Side-chain changes in a minibinder against a Micrococcales N-acetyltransferase

The target is an N-acetyltransferase from Micrococcales.

Target sequence: MSTDTTGVQISNHAAESRYVATLDGHPVGTAAYERSDGSITFTHTVVDPGVEGHGVGSTLIRYALDDAREQHLAVVPQCEFVAALIEDHPEYKALTA

Starting binder: RRREYIERLDELREEFRNAASEREYEDYEWIFDALYRYLEKGSLSEAQADNYLSQLESLVRYAKNN

In silico complex, binder last:
Amino acid sequence: MSTDTTGVQISNHAAESRYVATLDGHPVGTAAYERSDGSITFTHTVVDPGVEGHGVGSTLIRYALDDAREQHLAVVPQCEFVAALIEDHPEYKALTA
Amino acid sequence: RRREYIERLDELREEFRNAASEREYEDYEWIFDALYRYLEKGSLSEAQADNYLSQLESLVRYAKNN
Repeated sequence: MSTDTTGVQISNHAAESRYVATLDGHPVGTAAYERSDGSITFTHTVVDPGVEGHGVGSTLIRYALDDAREQHLAVVPQCEFVAALIEDHPEYKALTA
Repeated sequence: RRREYIERLDELREEFRNAASEREYEDYEWIFDALYRYLEKGSLSEAQADNYLSQLESLVRYAKNN
């Protein structure tokens, strides 16, 4: 499933344990994670600075958090990018506890 | 300051190349290339450069520990 808000497509590359955002077939963002029983830990996130004005990083992380919520996973925001997004979006706070 | 940021980026790329698998390096090469272009153009503020280099530092740290 992809969300095409600015031509950005996001998917979970589960074999590599990362969510990947692409724009016109090119990677522009990656949110890497580790899975445990009932939890997902977001360990590091990289985003192309050239797409930050289009909200790609926020879209990527919200997609990942929505996916985790749908799977009933607890979220461990080891990554500062993810932690900051959760702070700005209180609807995701319930996932971290 | 541009020169210092580019030197740091080059260091991080080498550290990542040494720590990551060949496949992992290929999967993340795009971010190193992108950041190089923006630093070379001088199109990032110091705060932006610090922020994005910090993202790469986390990537490299993870590769070294895993």

All structures and binding effects here are computed, and experiments would be needed to confirm them.

Round 1. Gln55Asp + Leu56Val + Tyr62His is tried on the starting binder, our first reference. In helix 3, Gln55 lies against target Val46 and hydrogen-bonds to the target's Val47 backbone, while Leu56 grazes target Val46. Tyr62 hydrogen-bonds to target Glu34 and contacts target Thr43 and His44. The predicted loss is large, with no reliable pose. The shorter side chains may fall short of both hydrogen bonds.

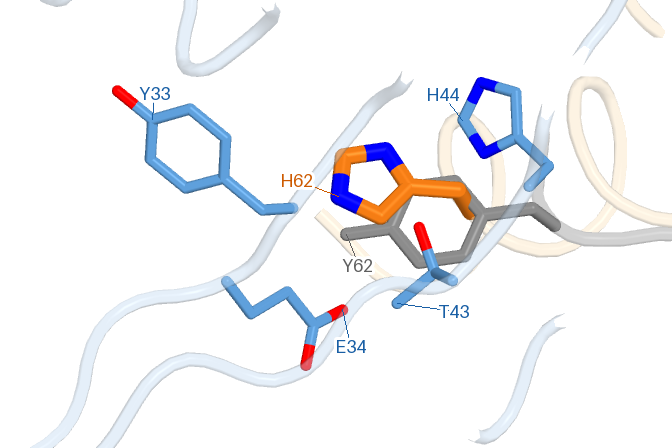
Tyr62His near target Glu34, Thr43 and His44, with the old side chain gray, the new one orange and target residues blue. Dashes in these pictures mark polar contacts in a single prediction; the description keeps to bonds found in a majority of the models.

Round 2. Tyr52Asn + Leu56Val + Leu59Glu also alters helix 3, where Tyr52 rests on target Pro49 and Glu52, Leu56 brushes target Val46, and Leu59 meets target His44. It ranks far worse and finds no convincing placement. Trading two hydrophobic contacts for polar groups is a plausible cause.

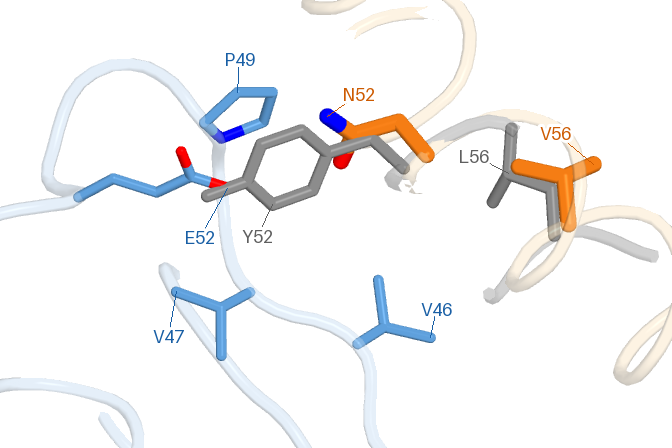
Tyr52Asn + Leu56Val near target Val46, Val47, Pro49 and Glu52.

Round 3. Next is Asp27Glu + Ile31Gly + Asn51Tyr. In helix 2, Asp27 forms a salt bridge with target Arg18, and Ile31 skims target Val46 through Pro49. Asn51 has no steady partner. The ranking is essentially unchanged, so the reference stays. Glu27 keeps the bridge but nears the like-charged target Glu16. Tyr51 reaches target Phe81, and Leu56 and Leu59 settle on target Val46, but Tyr38 loses target Asp48. These changes may cancel out.

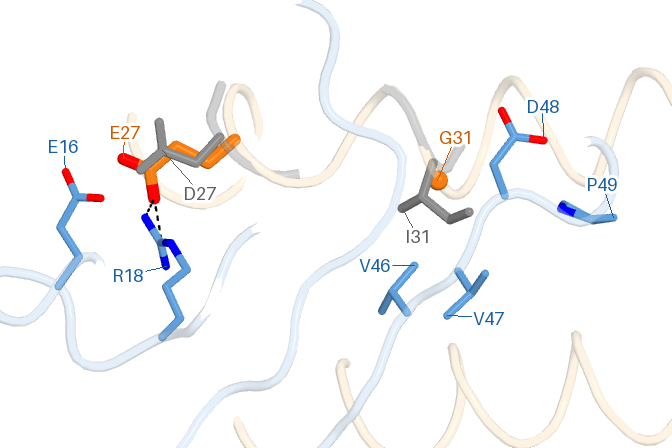
Asp27Glu + Ile31Gly near target Glu16, Arg18 and Val46 through Pro49.

Round 4. Asp27Pro + Tyr38His replaces the partner of target Arg18 and a helix 2 tyrosine that covers the target's Asp48, Pro49 and Gly50 loop, hydrogen-bonding to Asp48 and the Gly50 backbone. The result is a large predicted loss, without a dependable pose. Proline cannot form the salt bridge and tends to disrupt helices, so the histidine need not be responsible.

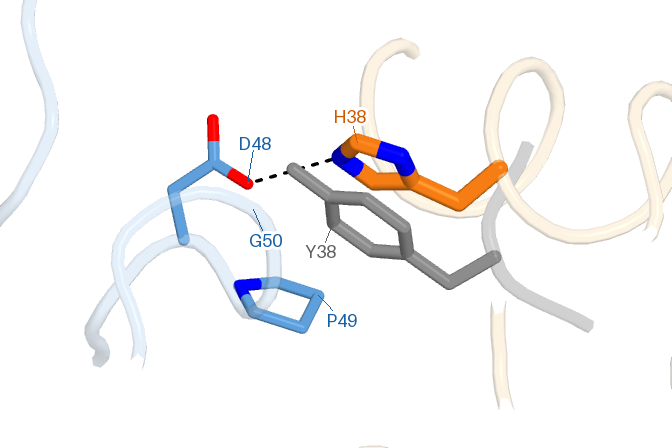
Tyr38His beside target Asp48, Pro49 and Gly50.

Round 5. Tyr28Pro + Tyr38Phe changes the ring lying on target Thr30 and Val46, along with the tyrosine on the Asp48 loop. This pair ranks far worse, and its position on the target is unresolved. Proline may distort helix 2, and phenylalanine has no hydroxyl for hydrogen bonding.

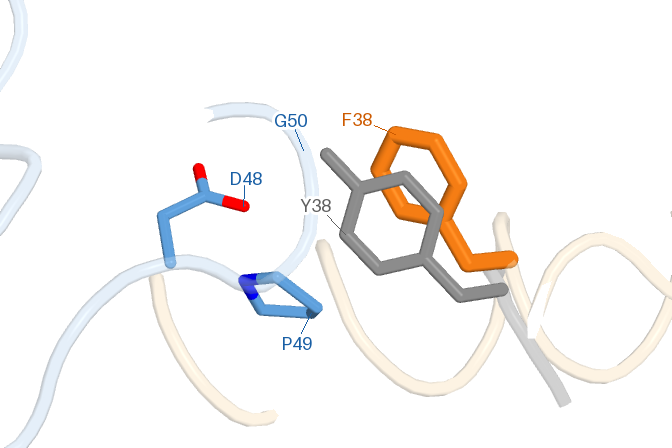
Tyr38Phe beside target Asp48, Pro49 and Gly50.

Round 6. In Glu7Lys + Tyr38Ala + Tyr52Ala, the helix 1 glutamate has no regular target contact, while both tyrosines touch target Pro49. A large predicted loss follows, with no trustworthy complex. Removing both rings probably leaves that proline with too little to sit against.

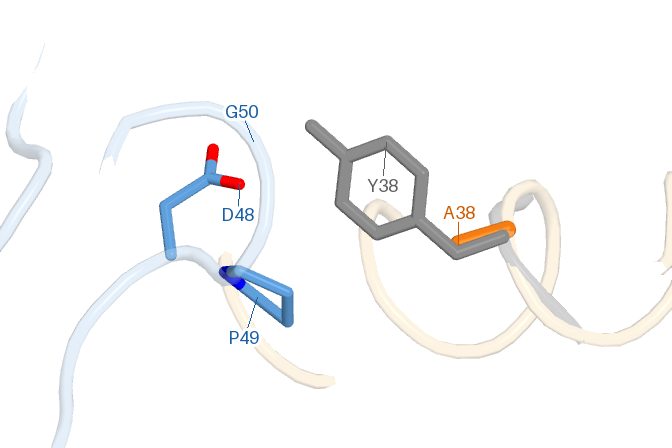
Tyr38Ala near target Asp48, Pro49 and Gly50, with the variant overlaid on the reference pose.

Round 7. Tyr38Ile + Leu44Phe swaps the same helix 2 tyrosine and a loop leucine that only brushes target Pro49. The variant ranks far worse and has no settled pose. Isoleucine offers target Asp48 no hydrogen bond, and phenylalanine may crowd the site, though neither effect is isolated.

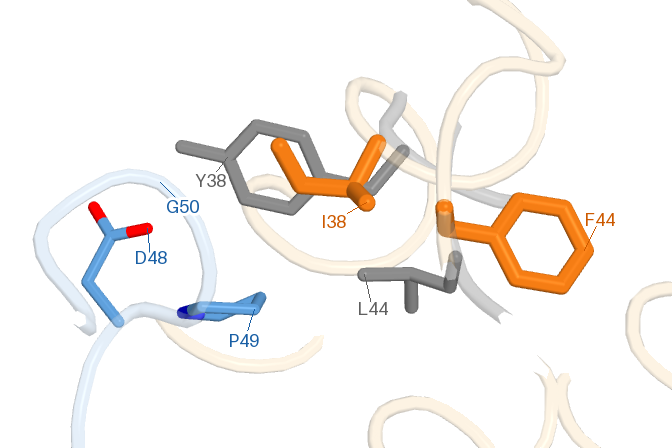
Tyr38Ile + Leu44Phe around target Asp48, Pro49 and Gly50.

Round 8. Arg37Tyr + Tyr38Trp changes two neighbors of target Asp48, the arginine grazing it and the tyrosine bonded to it. The predicted loss is large. Tyr37 finds no steady partner. Trp38 still bonds to target Asp48 and contacts Pro49 and Gly50, but the Gly50 backbone bond goes, as does Tyr62's contact with target Thr43. The bulkier ring may shift the binder, despite new contacts from Tyr28 to target Arg18 and Gln48 to target Glu52.

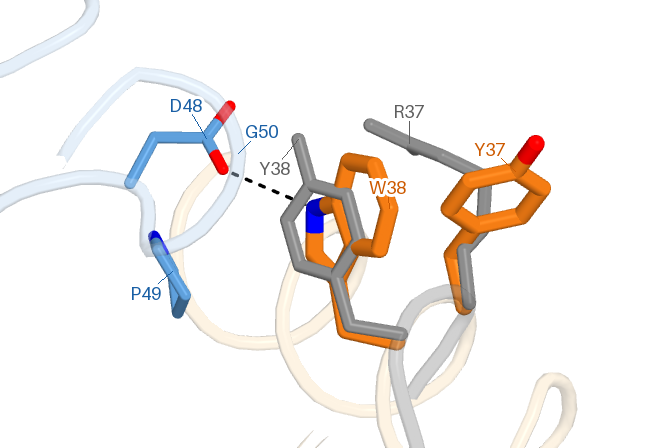
Arg37Tyr + Tyr38Trp beside target Asp48, Pro49 and Gly50.

Round 9. Ile31Leu + Arg37Lys + Tyr62Glu alters two light contacts near target Asp48 and the tyrosine bonded to target Glu34. It ranks far worse. Leu31 meets target Val46 and Tyr52 gains hydrogen bonds, but Lys37 has no stable contact and Gln55 loses its bond to target Val47. Glu62 keeps target His44 while placing a negative charge near target Glu34, so repulsion likely contributes.

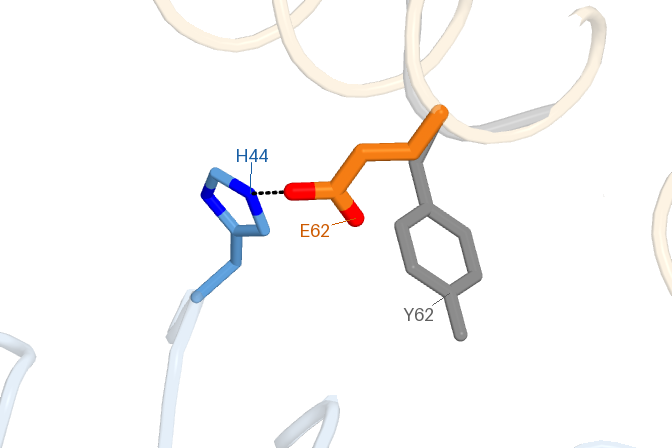
Tyr62Glu beside target His44, with the old binder overlaid on the new pose.

Round 10. Trp30Asn + Asn66Tyr replaces a helix 2 tryptophan spread across target Pro27, Val28, Gly29, Val46 and Asp48, plus the terminal residue, which skims target Glu34. The prediction is a large loss, with no credible pose. Losing the indole is the likelier cause, since a small amide cannot cover that broad patch.

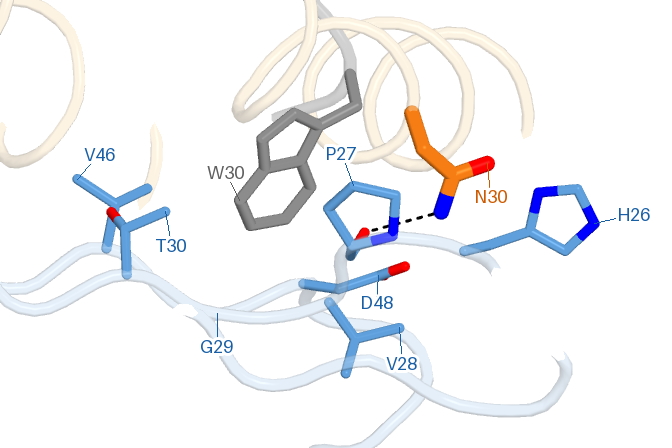
Trp30Asn near target Pro27, Val28, Gly29, Val46 and Asp48.

Round 11. Ala34Ser + Tyr38His changes an alanine just within reach of target Asp48 and the tyrosine bonded to it, one helical turn away. The predicted gain is large, and this becomes the reference. Ser34 now hydrogen-bonds to target Asp48, while His38 keeps only target Pro49. Leu35 and Leu44 close onto that proline, and Tyr52 trades packing on target Glu52 for a hydrogen bond. Serine apparently takes over the polar role while the smaller ring lets the loop nestle in. His38 also appeared in round 4, so its context seems to matter.

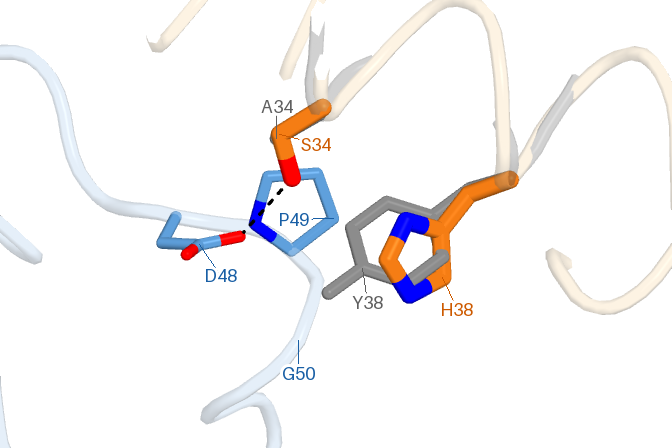
Ala34Ser + Tyr38His beside target Asp48, Pro49 and Gly50.

Round 12. Ser58Phe + Tyr62Trp enlarges a serine that grazes target His44 and the tyrosine spanning target Glu34, Thr43 and His44. Against the new reference it ranks far worse. Both rings contact target His44, and Tyr28 gains a hydrogen bond to it. However, position 62 loses target Glu34 and Thr43, and Leu44 leaves target Pro49. Extra bulk seems a poor exchange for those contacts.

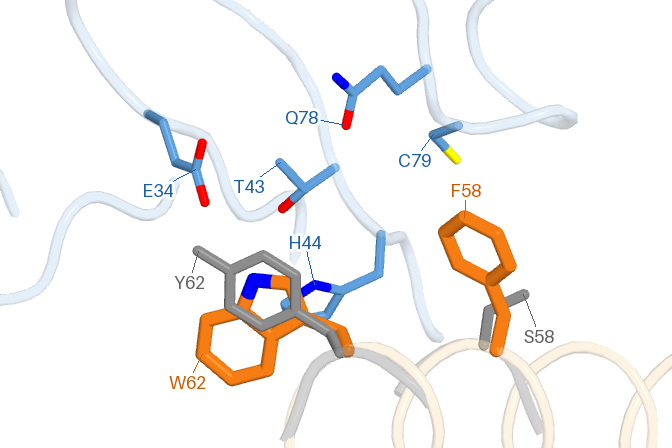
Ser58Phe + Tyr62Trp near target Glu34, Thr43 and His44.

Round 13. Tyr28Arg + Leu44Thr + Tyr52Asp replaces the ring on target Thr30 and Val46 and two residues on target Pro49, with Tyr52 also bonded to target Glu52. This brings a large predicted loss and no reliable placement. Hydrophobic surface is removed at both patches, and Asp52 may be repelled by the acidic target loop.

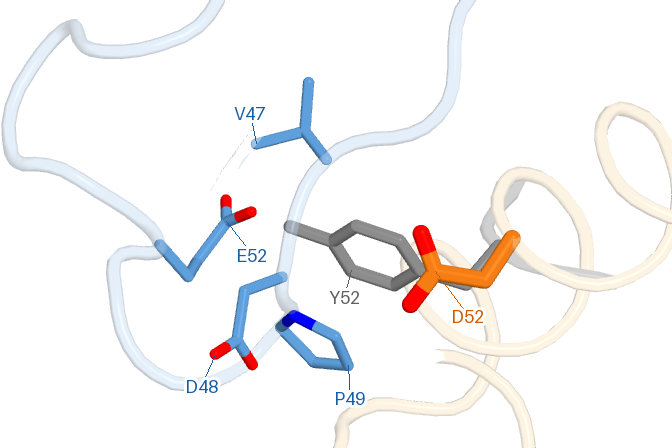
Tyr52Asp near target Asp48, Pro49 and Glu52, with the variant overlaid on the reference pose.

Round 14. Leu35Val + Gln48Asn + Tyr62Leu shortens residues that contact target Pro49, Glu52 and Glu34 respectively, the last two through hydrogen bonds. The design ranks far worse. Val35 retains target Pro49, but Asn48 hardly reaches target Glu52, and Leu62 holds only target His44. Gln55 gives up target Val46 and Val47 for a bond from its backbone to target His44, and Leu44 loses target Pro49. The missing hydrogen bonds probably contribute.

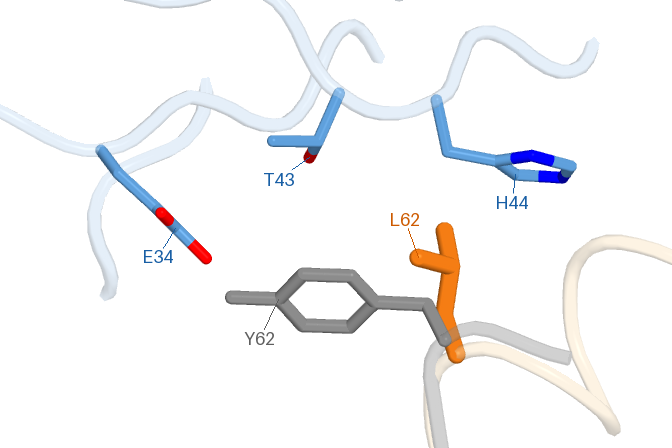
Tyr62Leu near target Glu34, Thr43 and His44.

Round 15. Ile6Leu + Ser58Ala + Asn66Gln involves a helix 1 residue without steady target contact and two that lightly touch target His44 and Glu34 respectively. It yields a predicted gain, and all three substitutions enter the reference. The contacts are unchanged and do not explain it. Leucine and alanine favor helices more than the residues they replace, which might stabilize the binder.

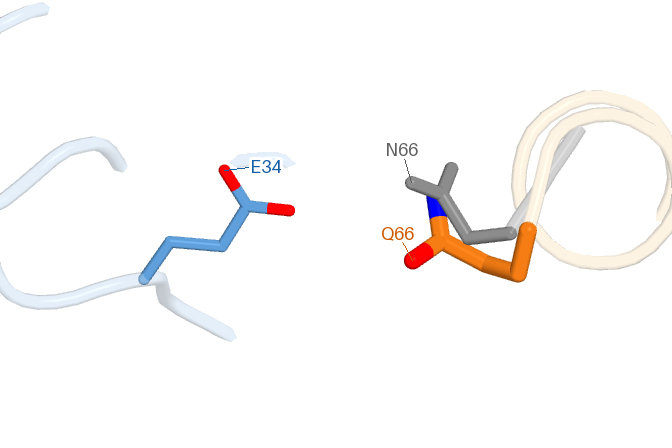
Asn66Gln beside target Glu34.

Round 16. Asp27Ala + Ser43Lys + Gln48Arg changes the salt bridge partner of target Arg18, a loop serine with no regular contact, and the glutamine bonded to target Glu52. It ranks worse, so the reference stands. Arg48 forms a salt bridge with target Glu52, but Ala27 only grazes target Arg18, Lys43 finds no partner, and Leu35 and Leu44 slip off target Pro49. The new ion pair apparently does not repay those losses.

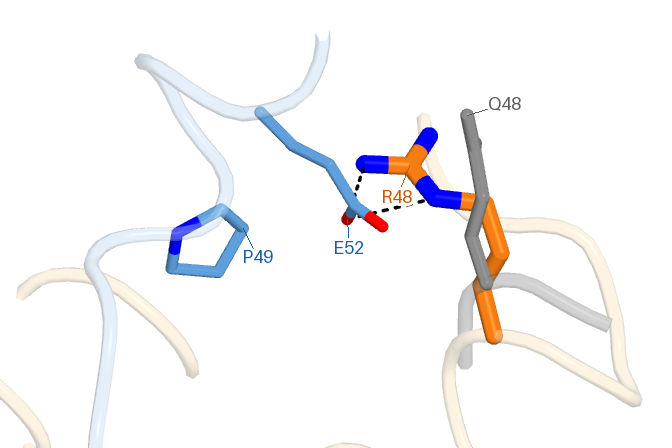
Gln48Arg near target Pro49 and Glu52.

The best design is the round 15 reference, carrying Ile6Leu + Ala34Ser + Tyr38His + Ser58Ala + Asn66Gln. It ranks far better than the start, with a confidently predicted interface.

Final binder: RRREYLERLDELREEFRNAASEREYEDYEWIFDSLYRHLEKGSLSEAQADNYLSQLEALVRYAKNQ

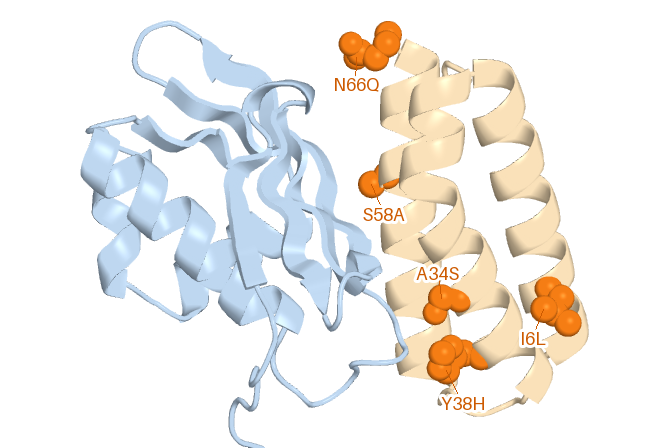
The final complex, with the target pale blue, the binder pale orange and side chains that differ from the start as orange spheres.

The predictions favor a snug fit around target Pro49, supplied by binder Leu35, His38, Leu44 and Tyr52, with a small hydrogen-bond donor at 34 for target Asp48. Along the target's strands, they favor aromatic Tyr28 and Trp30, with Ile31 on target Val46 and Leu59 on target His44.

The favored polar contacts pair an acid at 27 with target Arg18, Gln48 and Tyr52 with target Glu52, and Gln55 with the target's Val47 backbone. Tyrosine at 62 both packs and bonds to target Glu34, and no replacement with a reliable pose keeps that bond.

The predictions argue against prolines in helix 2, acids facing target Glu34 or Glu52, shrinking Trp30 or Tyr52, and added bulk at 38 or 58. Every round combines substitutions, so these individual preferences remain inferences.